# Shaping a nanobody against an outer membrane protein

A tyrosine on one of the target's strands lay at the heart of the binding site, surrounded by hydrophobic and charged side chains. The target was an outer membrane protein, or possibly one domain of it.

Target sequence: MSIRNVICVMVANNNFGFVEGAEYKMDLKTRCIIKGEEEWRAVVEDRGNIYIYSSDTMKTIAVFEFK

Starting nanobody: QVQLVESGGGSVQAGGSLRLSCAASGNISSILAIGWFRQAPGKEREGVAALFISSRITYYADSVKGRFTVSLDNAKNTVYLQMNSLKPEDTALYYCAAIRRRRSGGRSSSSEPEYWGQGTQVTVSA

Predicted starting complex, target first:
């Protein structure tokens, strides 16, 4: 089973449509959070936080936790 | 509090290499990621590369991918930016910056790195 539910706990950049409090699916094999038809690469941190990070700006976009 | 000190900047001819260092001190355990940024005269600051400390996952701007490599010496609490095949358009003031780990039960609303170094100049002549 490679798909897990995550909850968005913080949105640092509102321009990308992530919603604080909303649930998303995460594919653990690809390490991507699924948003509609898009896959967003994420980093799993050793404290259980999951970050979407922008390679264009080198800044955090949003933070998630496993449910 | 975290302090970041850059070093290793200088002048080099096109095609040359430089290695920048970002030495971190203070509350090192609070650092999630170290990013490198640069700002050329008359331009906005742009992200160059980043490294997440625990996972060692790295990110690179398209303009430097394949030429720049970020790495960590955990024993020295120092992140390096190895810059190869340098071009005149790489000329800029280079900064390292740190993103703080999210506190247990706390919130962070900022997209900006929290701690910044003073910058080190890189100049690449044709």
């Amino acid at each position: 089973m490679s798909i897990r539910n995550v909850i968005c706990v913080m949105v640092a950049n509102n321009n990308f449509g992530f919603v604080e409090g909303a649930e998303y699916k995460m594919d653990l094999k690809t390490r991507c959070i699924i948003k509609g038809e898009e896959e967003w690469r994420a980093v799993v941190e050793d404290r259980g936080n999951i970050y979407i990070y922008s390679s264009d700006t080198m800044k955090t976009i949003a933070v998630f936790e496993f449910k | 509090q975290v302090q970041l000190v850059e070093s290793g900047g200088g002048s080099v001819q096109a095609g040359g290499s430089l290695r920048l260092s970002c030495a971190a001190s203070g509350n090192i355990s609070s650092i999630l990621a170290i990013g490198w940024f640069r700002q050329a005269p008359g331009k906005e600051r742009e992200g160059v590369a980043a490294l997440f400390i625990s996972s060692r996952i790295t990110y690179y701007a398209d303009s430097v991918k394949g030429r720049f490599t970020v790495s960590l010496d955990n024993a020295k609490n120092t992140v390096y930016l190895q810059m190869n095949s340098l071009k005149p358009e790489d000329t800029a003031l280079y900064y390292c910056a740190a993103i703080r780990r999210r506190r247990s039960g706390g919130r962070s609303s900022s997209s900006e790195p929290e701690y910044w170094g003073q910058g080190t100049q890189v100049t690449v002549s044709a």

Every structure here, and every gain, loss or unchanged outcome, was estimated by computation rather than measured. Numbering is sequential along each chain and follows no antibody scheme.

Initially, binder Ala50, Phe52, Tyr59 and Ile99 gathered around that tyrosine, target Tyr53. Binder Arg101 formed salt bridges with target Glu45 and Asp46, and binder Glu112 with target Lys59. Each variant was made by editing the best nanobody so far, called the working design.

## 1. Arg102Ile and Ser108Phe

In CDR3, Arg102 grazed a target patch including Val9, Met10, Tyr51 and Val63, while Ser108 brushed Met10. With these edits, predicted binding appeared diminished, and the starting design was retained. The variant could not be placed reliably, leaving the cause unknown.

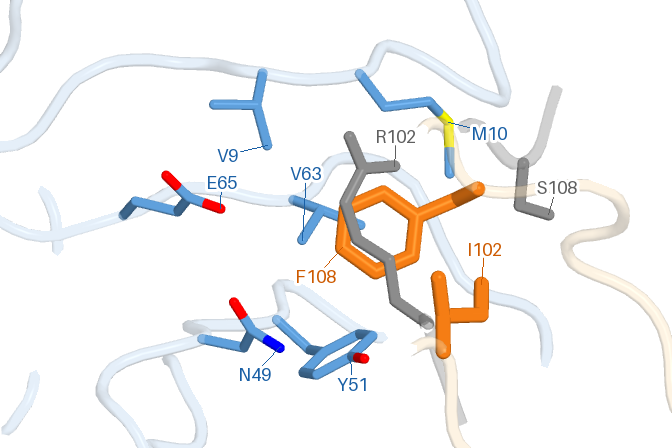
Arg102Ile and Ser108Phe beside target Val9, Met10, Tyr51 and Val63, with old side chains gray, new ones orange and target residues blue. Each close-up shows one of several predicted models, with close polar atoms joined by dashes; a bond that most other predictions lack is treated as absent in the text.

## 2. Ile57Val and Arg102Phe

Ile57 in CDR2 rested on target Val43, and Arg102 skimmed the Met10 patch. The computed hold became tighter, and this variant became the working design. Val57 kept the Val43 contact, while Phe102 packed against target Val9, Met10, Tyr51 and Val63, with a backbone hydrogen bond to Tyr51. Covering this hydrophobic surface plausibly outweighed the loss of binder Arg107's salt bridge to target Glu20.

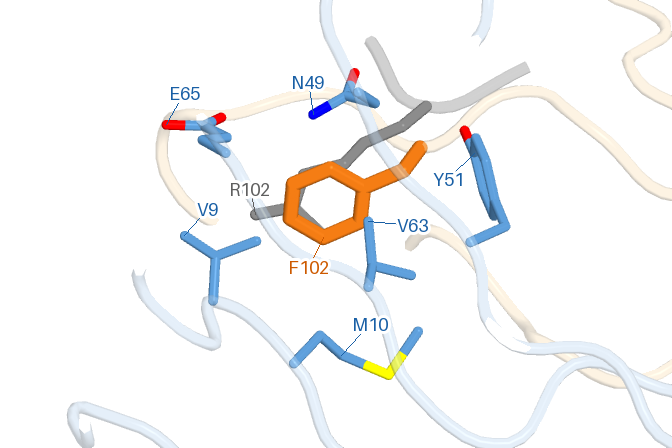
Arg102Phe beside target Val9, Met10, Tyr51 and Val63.

## 3. Phe52Thr and Ser111Phe

Phe52 in CDR2 lay across target Val43, Glu45, Tyr51 and Tyr53, and Ser111 in CDR3 touched target Thr60. The edits left a far weaker predicted binder and were discarded. No dependable pose emerged, although removing the broadly engaged ring was a plausible cause.

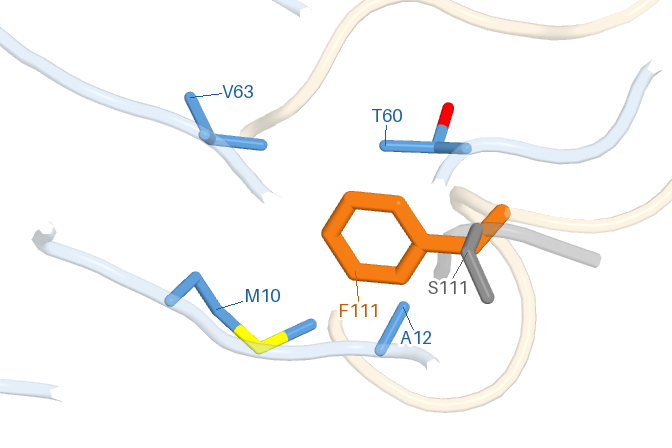
Ser111Phe near target Met10, Ala12, Thr60 and Val63.

## 4. Ser30Asn and Phe102Arg

Ser30 in CDR1 had no stable partner, whereas Phe102 covered the hydrophobic patch. This variant was expected to bind less tightly and was dropped. Asn30 grazed target Arg47, and Arg102 touched target Val9 and Asn49 and paired with Glu65. That salt bridge apparently could not replace the aromatic packing.

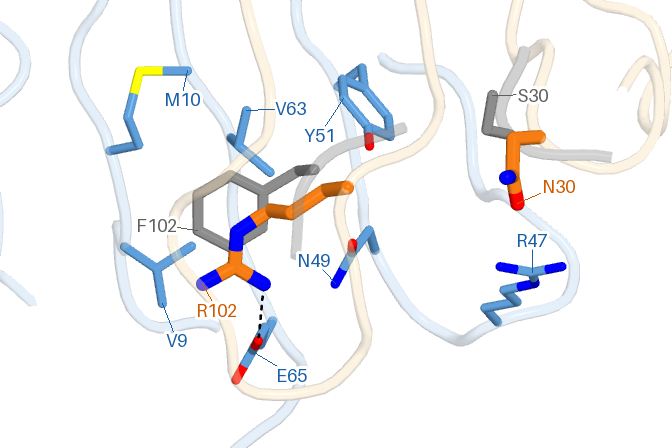
Phe102Arg and Ser30Asn with target Val9, Arg47, Asn49 and Glu65.

## 5. Ser55Phe and Thr58Asp

In CDR2, Ser55 hydrogen-bonded to target Glu45, and Thr58 brushed target Arg41. In the presence of these edits, modelled binding appeared greatly diminished, and neither was kept. Phe55 lay against target Val43, Val44 and Glu45, Asp58 found no steady partner, and binder Phe52 lost contact with Glu45. Trading a carboxylate's hydrogen-bond donor for a nonpolar ring may have been costly.

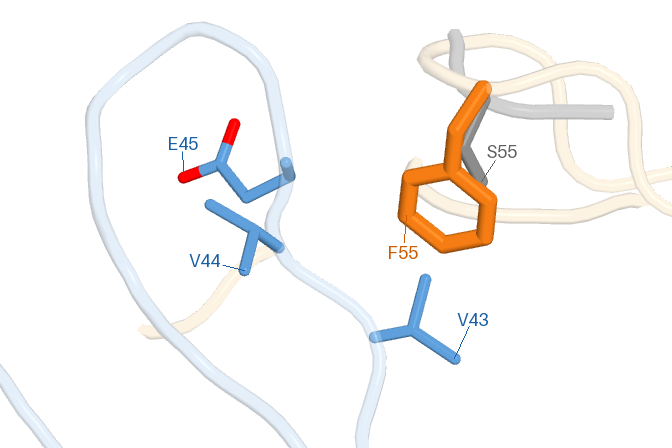
Ser55Phe beside target Val43, Val44 and Glu45.

## 6. Ser54Tyr and Ser104Thr

Ser54 in CDR2 hydrogen-bonded to target Asp46, while Ser104 in CDR3 made no lasting contact. The predicted effect was a looser hold, so the working design stood. Tyr54 packed against target Glu45 and Asp46 without the hydrogen bond, and Thr104 skimmed target Glu65. A bulky ring perhaps suited this acidic pair poorly.

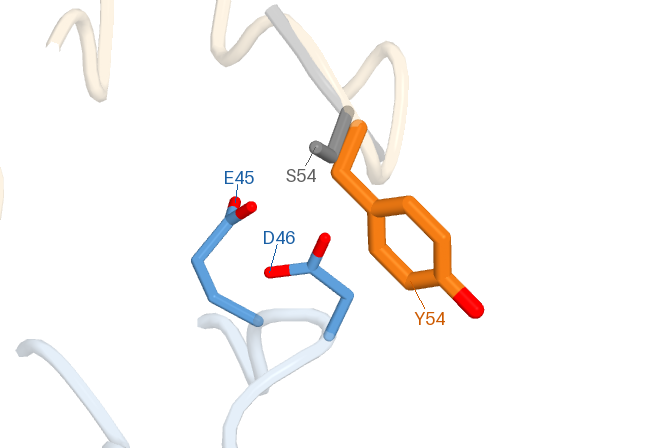
Ser54Tyr beside target Glu45 and Asp46.

## 7. Phe52His and Ile99Leu

Phe52 spanned the central strands, sharing target Tyr53 with Ile99 of CDR3. These edits made the nanobody a much weaker binder in the prediction and were set aside. His52 lost target Tyr51, and Leu99 only brushed target Met58 and Thr60. Binder Ala50, Ser55 and Tyr59 also lost contacts, suggesting a disturbed core that new backbone bonds to target Thr60 could not offset.

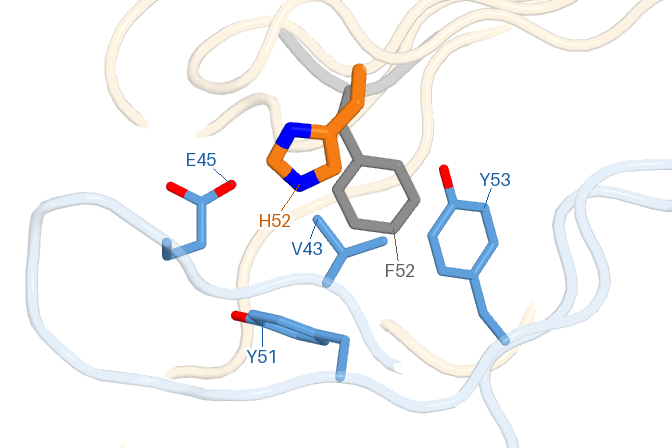
Phe52His among target Val43, Glu45, Tyr51 and Tyr53.

## 8. Arg101Phe and Pro113Trp

In CDR3, Arg101 paired with target Glu45 and Asp46 while lying against the like-charged Arg47, and Pro113 rested on target Lys59. The variant was predicted to bind far less tightly and was rejected. Its placement was uncertain, so lost charge pairing and added bulk both remained possible explanations.

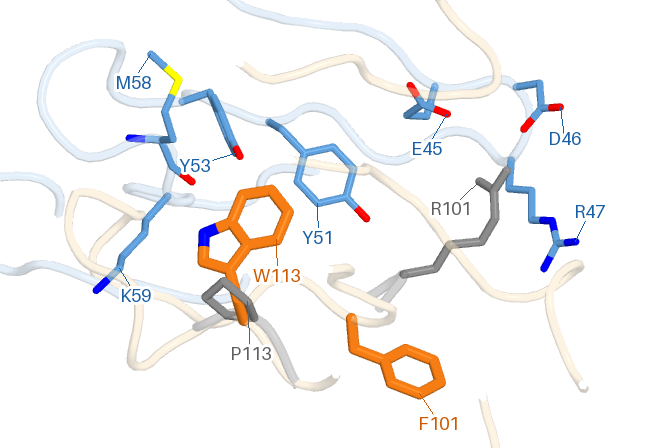
Arg101Phe and Pro113Trp, superimposed on the earlier design's pose, near target Glu45, Asp46, Arg47 and Lys59.

## 9. Phe52Tyr and Ser111Asn

Phe52 touched target Val43, Glu45, Tyr51 and Tyr53, and Ser111 met target Thr60. With these edits, computed binding fell sharply, and the working design was unchanged. No trustworthy pose was obtained. The core may lack room for an added hydroxyl, although Asn111 could also have contributed.

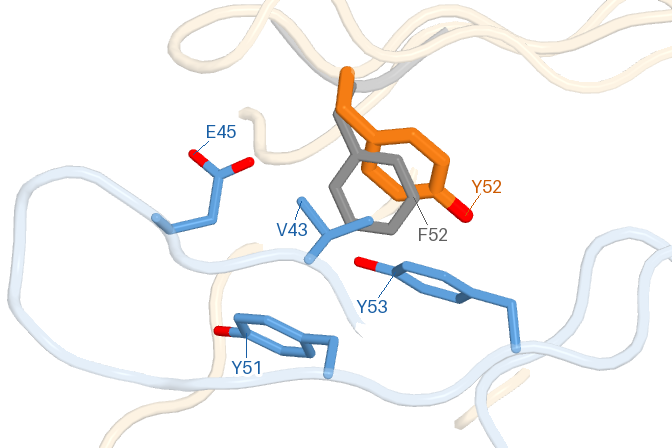
Phe52Tyr among target Val43, Glu45, Tyr51 and Tyr53.

## 10. Ser54Arg and Ser111His

The two serines contacted target Asp46 and Thr60, respectively. The modelled hold loosened, and the variant was dropped. Arg54 merely grazed target Glu45 and Asp46, and His111 packed against target Ala12. Losing the serines' contacts may have mattered, despite added contacts from binder Ser55 and Arg101 to the acidic pair.

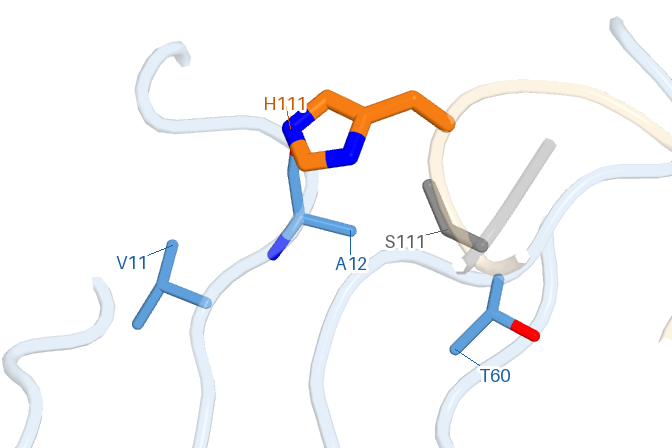
Ser111His near target Val11, Ala12 and Thr60.

## 11. Ala33Val and Ser111Gly

Ala33 in CDR1 had no steady contact, while Ser111 rested on target Thr60. The edits yielded a stronger predicted binder, and both were carried forward. Val33 reached target Tyr53 as binder Ile99 withdrew from it, and Gly111 formed a backbone-to-backbone hydrogen bond with Thr60. Valine's extra carbon atoms, glycine's flexibility or both could explain the gain.

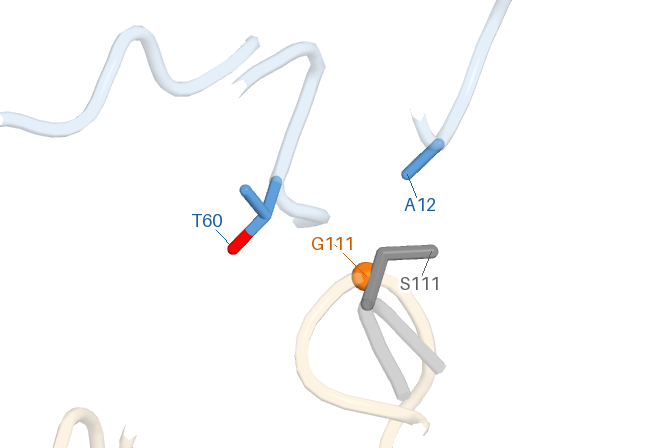
Ser111Gly near target Ala12 and Thr60.

## 12. Ser54Gly and Ser110Phe

Ser54 bonded to target Asp46, and Ser110 in CDR3 had a backbone hydrogen bond to target Thr60. This variant was expected to bind about as tightly as the working design, which was retained. Gly54 only brushed target Glu45, whereas Phe110 covered target Met10, Tyr51, Thr60 and Val63. New packing may have balanced the lost bonds.

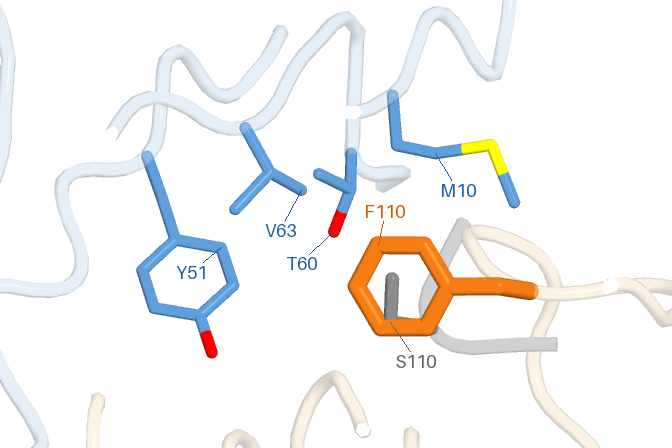
Ser110Phe beside target Met10, Tyr51, Thr60 and Val63.

## 13. Ser54Arg and Ile99Glu

Ser54 still bonded to target Asp46, while Ile99 now only skimmed target Tyr53, Met58, Lys59 and Thr60. With these edits, predicted binding appeared enhanced, and both entered the working design. Arg54 formed a salt bridge with Asp46, and Glu99 hydrogen-bonded to the backbone and side chain of Thr60, which lost its bond to binder Gly111. Both polar pairings plausibly helped. Arg54 had made no such bridge in variant 10, so its value probably depended on its surroundings.

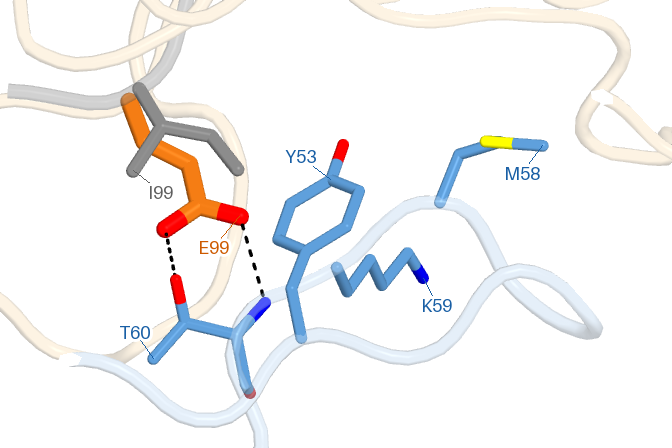
Ile99Glu beside target Tyr53, Met58, Lys59 and Thr60.

## 14. Phe52Val and Ser110Leu

Phe52 lay across the central strands, and Ser110 now grazed target Met10 and Ala12. The computed hold became far looser, and neither edit was kept. Val52 retained only target Val43, which binder Tyr59 no longer packed against. Leu110 reached target Met10 and Val63, apparently too little to compensate for the missing ring.

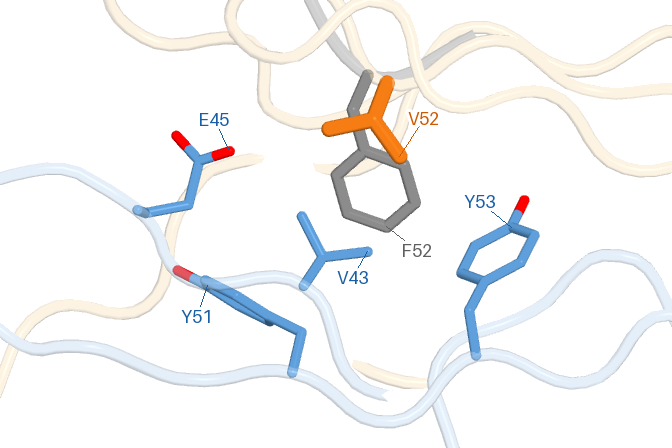
Phe52Val among target Val43, Glu45, Tyr51 and Tyr53.

## 15. Leu32Ile and Gly111Gln

Leu32 in CDR1 touched target Glu45 and Tyr51, while Gly111 lightly met target Met10, Ala12, Lys59 and Thr60. The edits left a roughly equal predicted binder and were not adopted. Ile32 kept Tyr51, and Gln111 packed against target Thr60 and Val63. This perhaps offset the bonds that binder Ser55 and Arg101 lost to target Glu45.

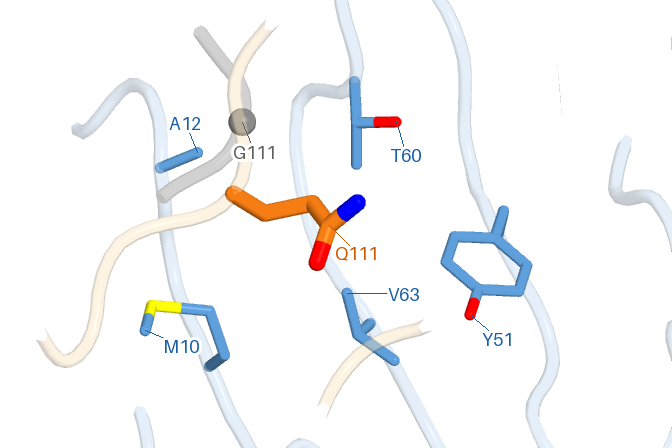
Gly111Gln near target Met10, Tyr51, Thr60 and Val63.

## 16. Val33Met and Gly111Phe

Val33 rested on target Tyr53, and Gly111 skimmed the surface around target Thr60. This variant was modelled as binding much less tightly and was discarded. Met33 scarcely reached Tyr53, while Phe111 packed against target Ala12 and Thr60. Binder Glu99 lost its bond to the Thr60 backbone and binder Pro113 left target Lys59, suggesting that added bulk displaced useful contacts.

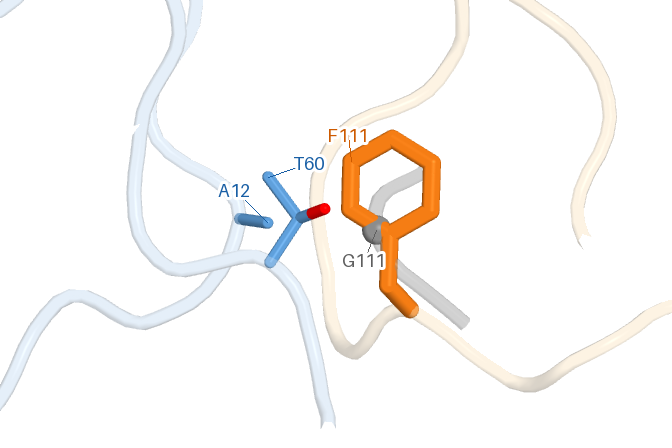
Gly111Phe near target Ala12 and Thr60.

## 17. Arg107Leu and Ser110Lys

In CDR3, Arg107 had no stable partner, and Ser110 brushed target Met10 and Ala12. Predicted binding appeared essentially unaffected, so the working design stood. Leu107 remained unengaged and Lys110 only grazed Ala12, which probably explained the indifference.

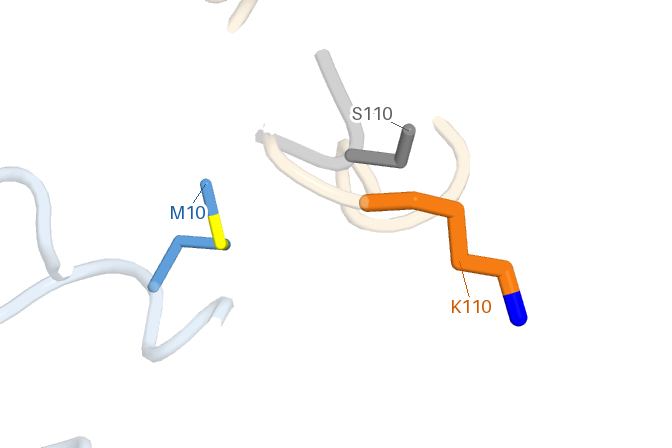
Ser110Lys near target Met10.

## 18. Arg54His and Glu99Leu

Arg54 paired with target Asp46, and Glu99 hydrogen-bonded to target Thr60. The predicted effect was a much looser hold, and the edits were rejected. His54 and Leu99 only brushed those partners, and binder Arg101 lost its salt bridge to target Glu45. The lost polar pairings were the likely cause, since histidine is mostly uncharged and a leucine side chain cannot hydrogen-bond.

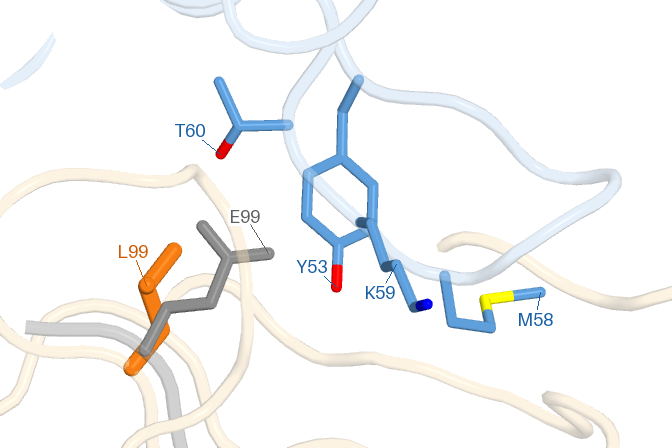
Glu99Leu beside target Tyr53, Met58, Lys59 and Thr60.

## The resulting design and the target's preferences

Variant 13 was the best overall and was predicted to bind far better than the start. It carried Ala33Val, Ser54Arg, Ile57Val, Ile99Glu, Arg102Phe and Ser111Gly.

Final nanobody: QVQLVESGGGSVQAGGSLRLSCAASGNISSILVIGWFRQAPGKEREGVAALFIRSRVTYYADSVKGRFTVSLDNAKNTVYLQMNSLKPEDTALYYCAAERRFRSGGRSSSGEPEYWGQGTQVTVSA

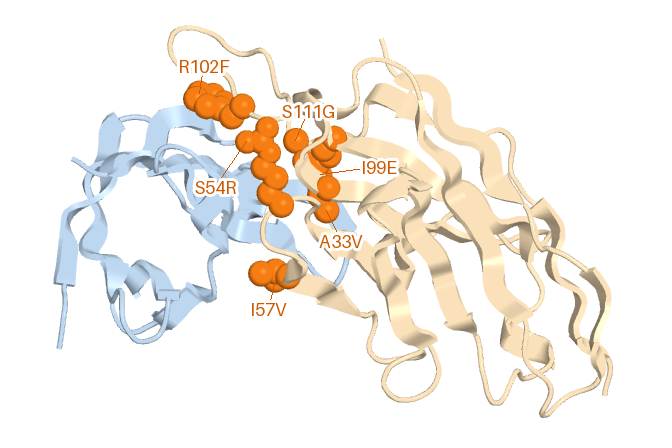
The whole final complex, with the target pale blue, the binder pale orange and side chains that differ from the start as orange spheres.

Because edits came in pairs, individual preferences remained inferences. The predictions favored a hydrophobic core, with binder Phe52 across target Val43, Tyr51 and Tyr53, supported by binder Val33, Ala50, Val57 and Tyr59. They also favored an aromatic ring at binder position 102, over target Val9, Met10, Tyr51 and Val63.

Around this core they favored matched polar partners: binder Arg54, Ser55 and Arg101 facing target Glu45 and Asp46, binder Glu99 accepting hydrogen bonds from target Thr60, and binder Glu112 pairing with target Lys59. Binder positions 107 and 110 were tolerant, and position 111 accommodated glycine or glutamine. The predictions argued against replacing binder Phe52, even with tyrosine, and against leucine at binder position 99 or aromatic rings at positions 54, 55, 101 and 111.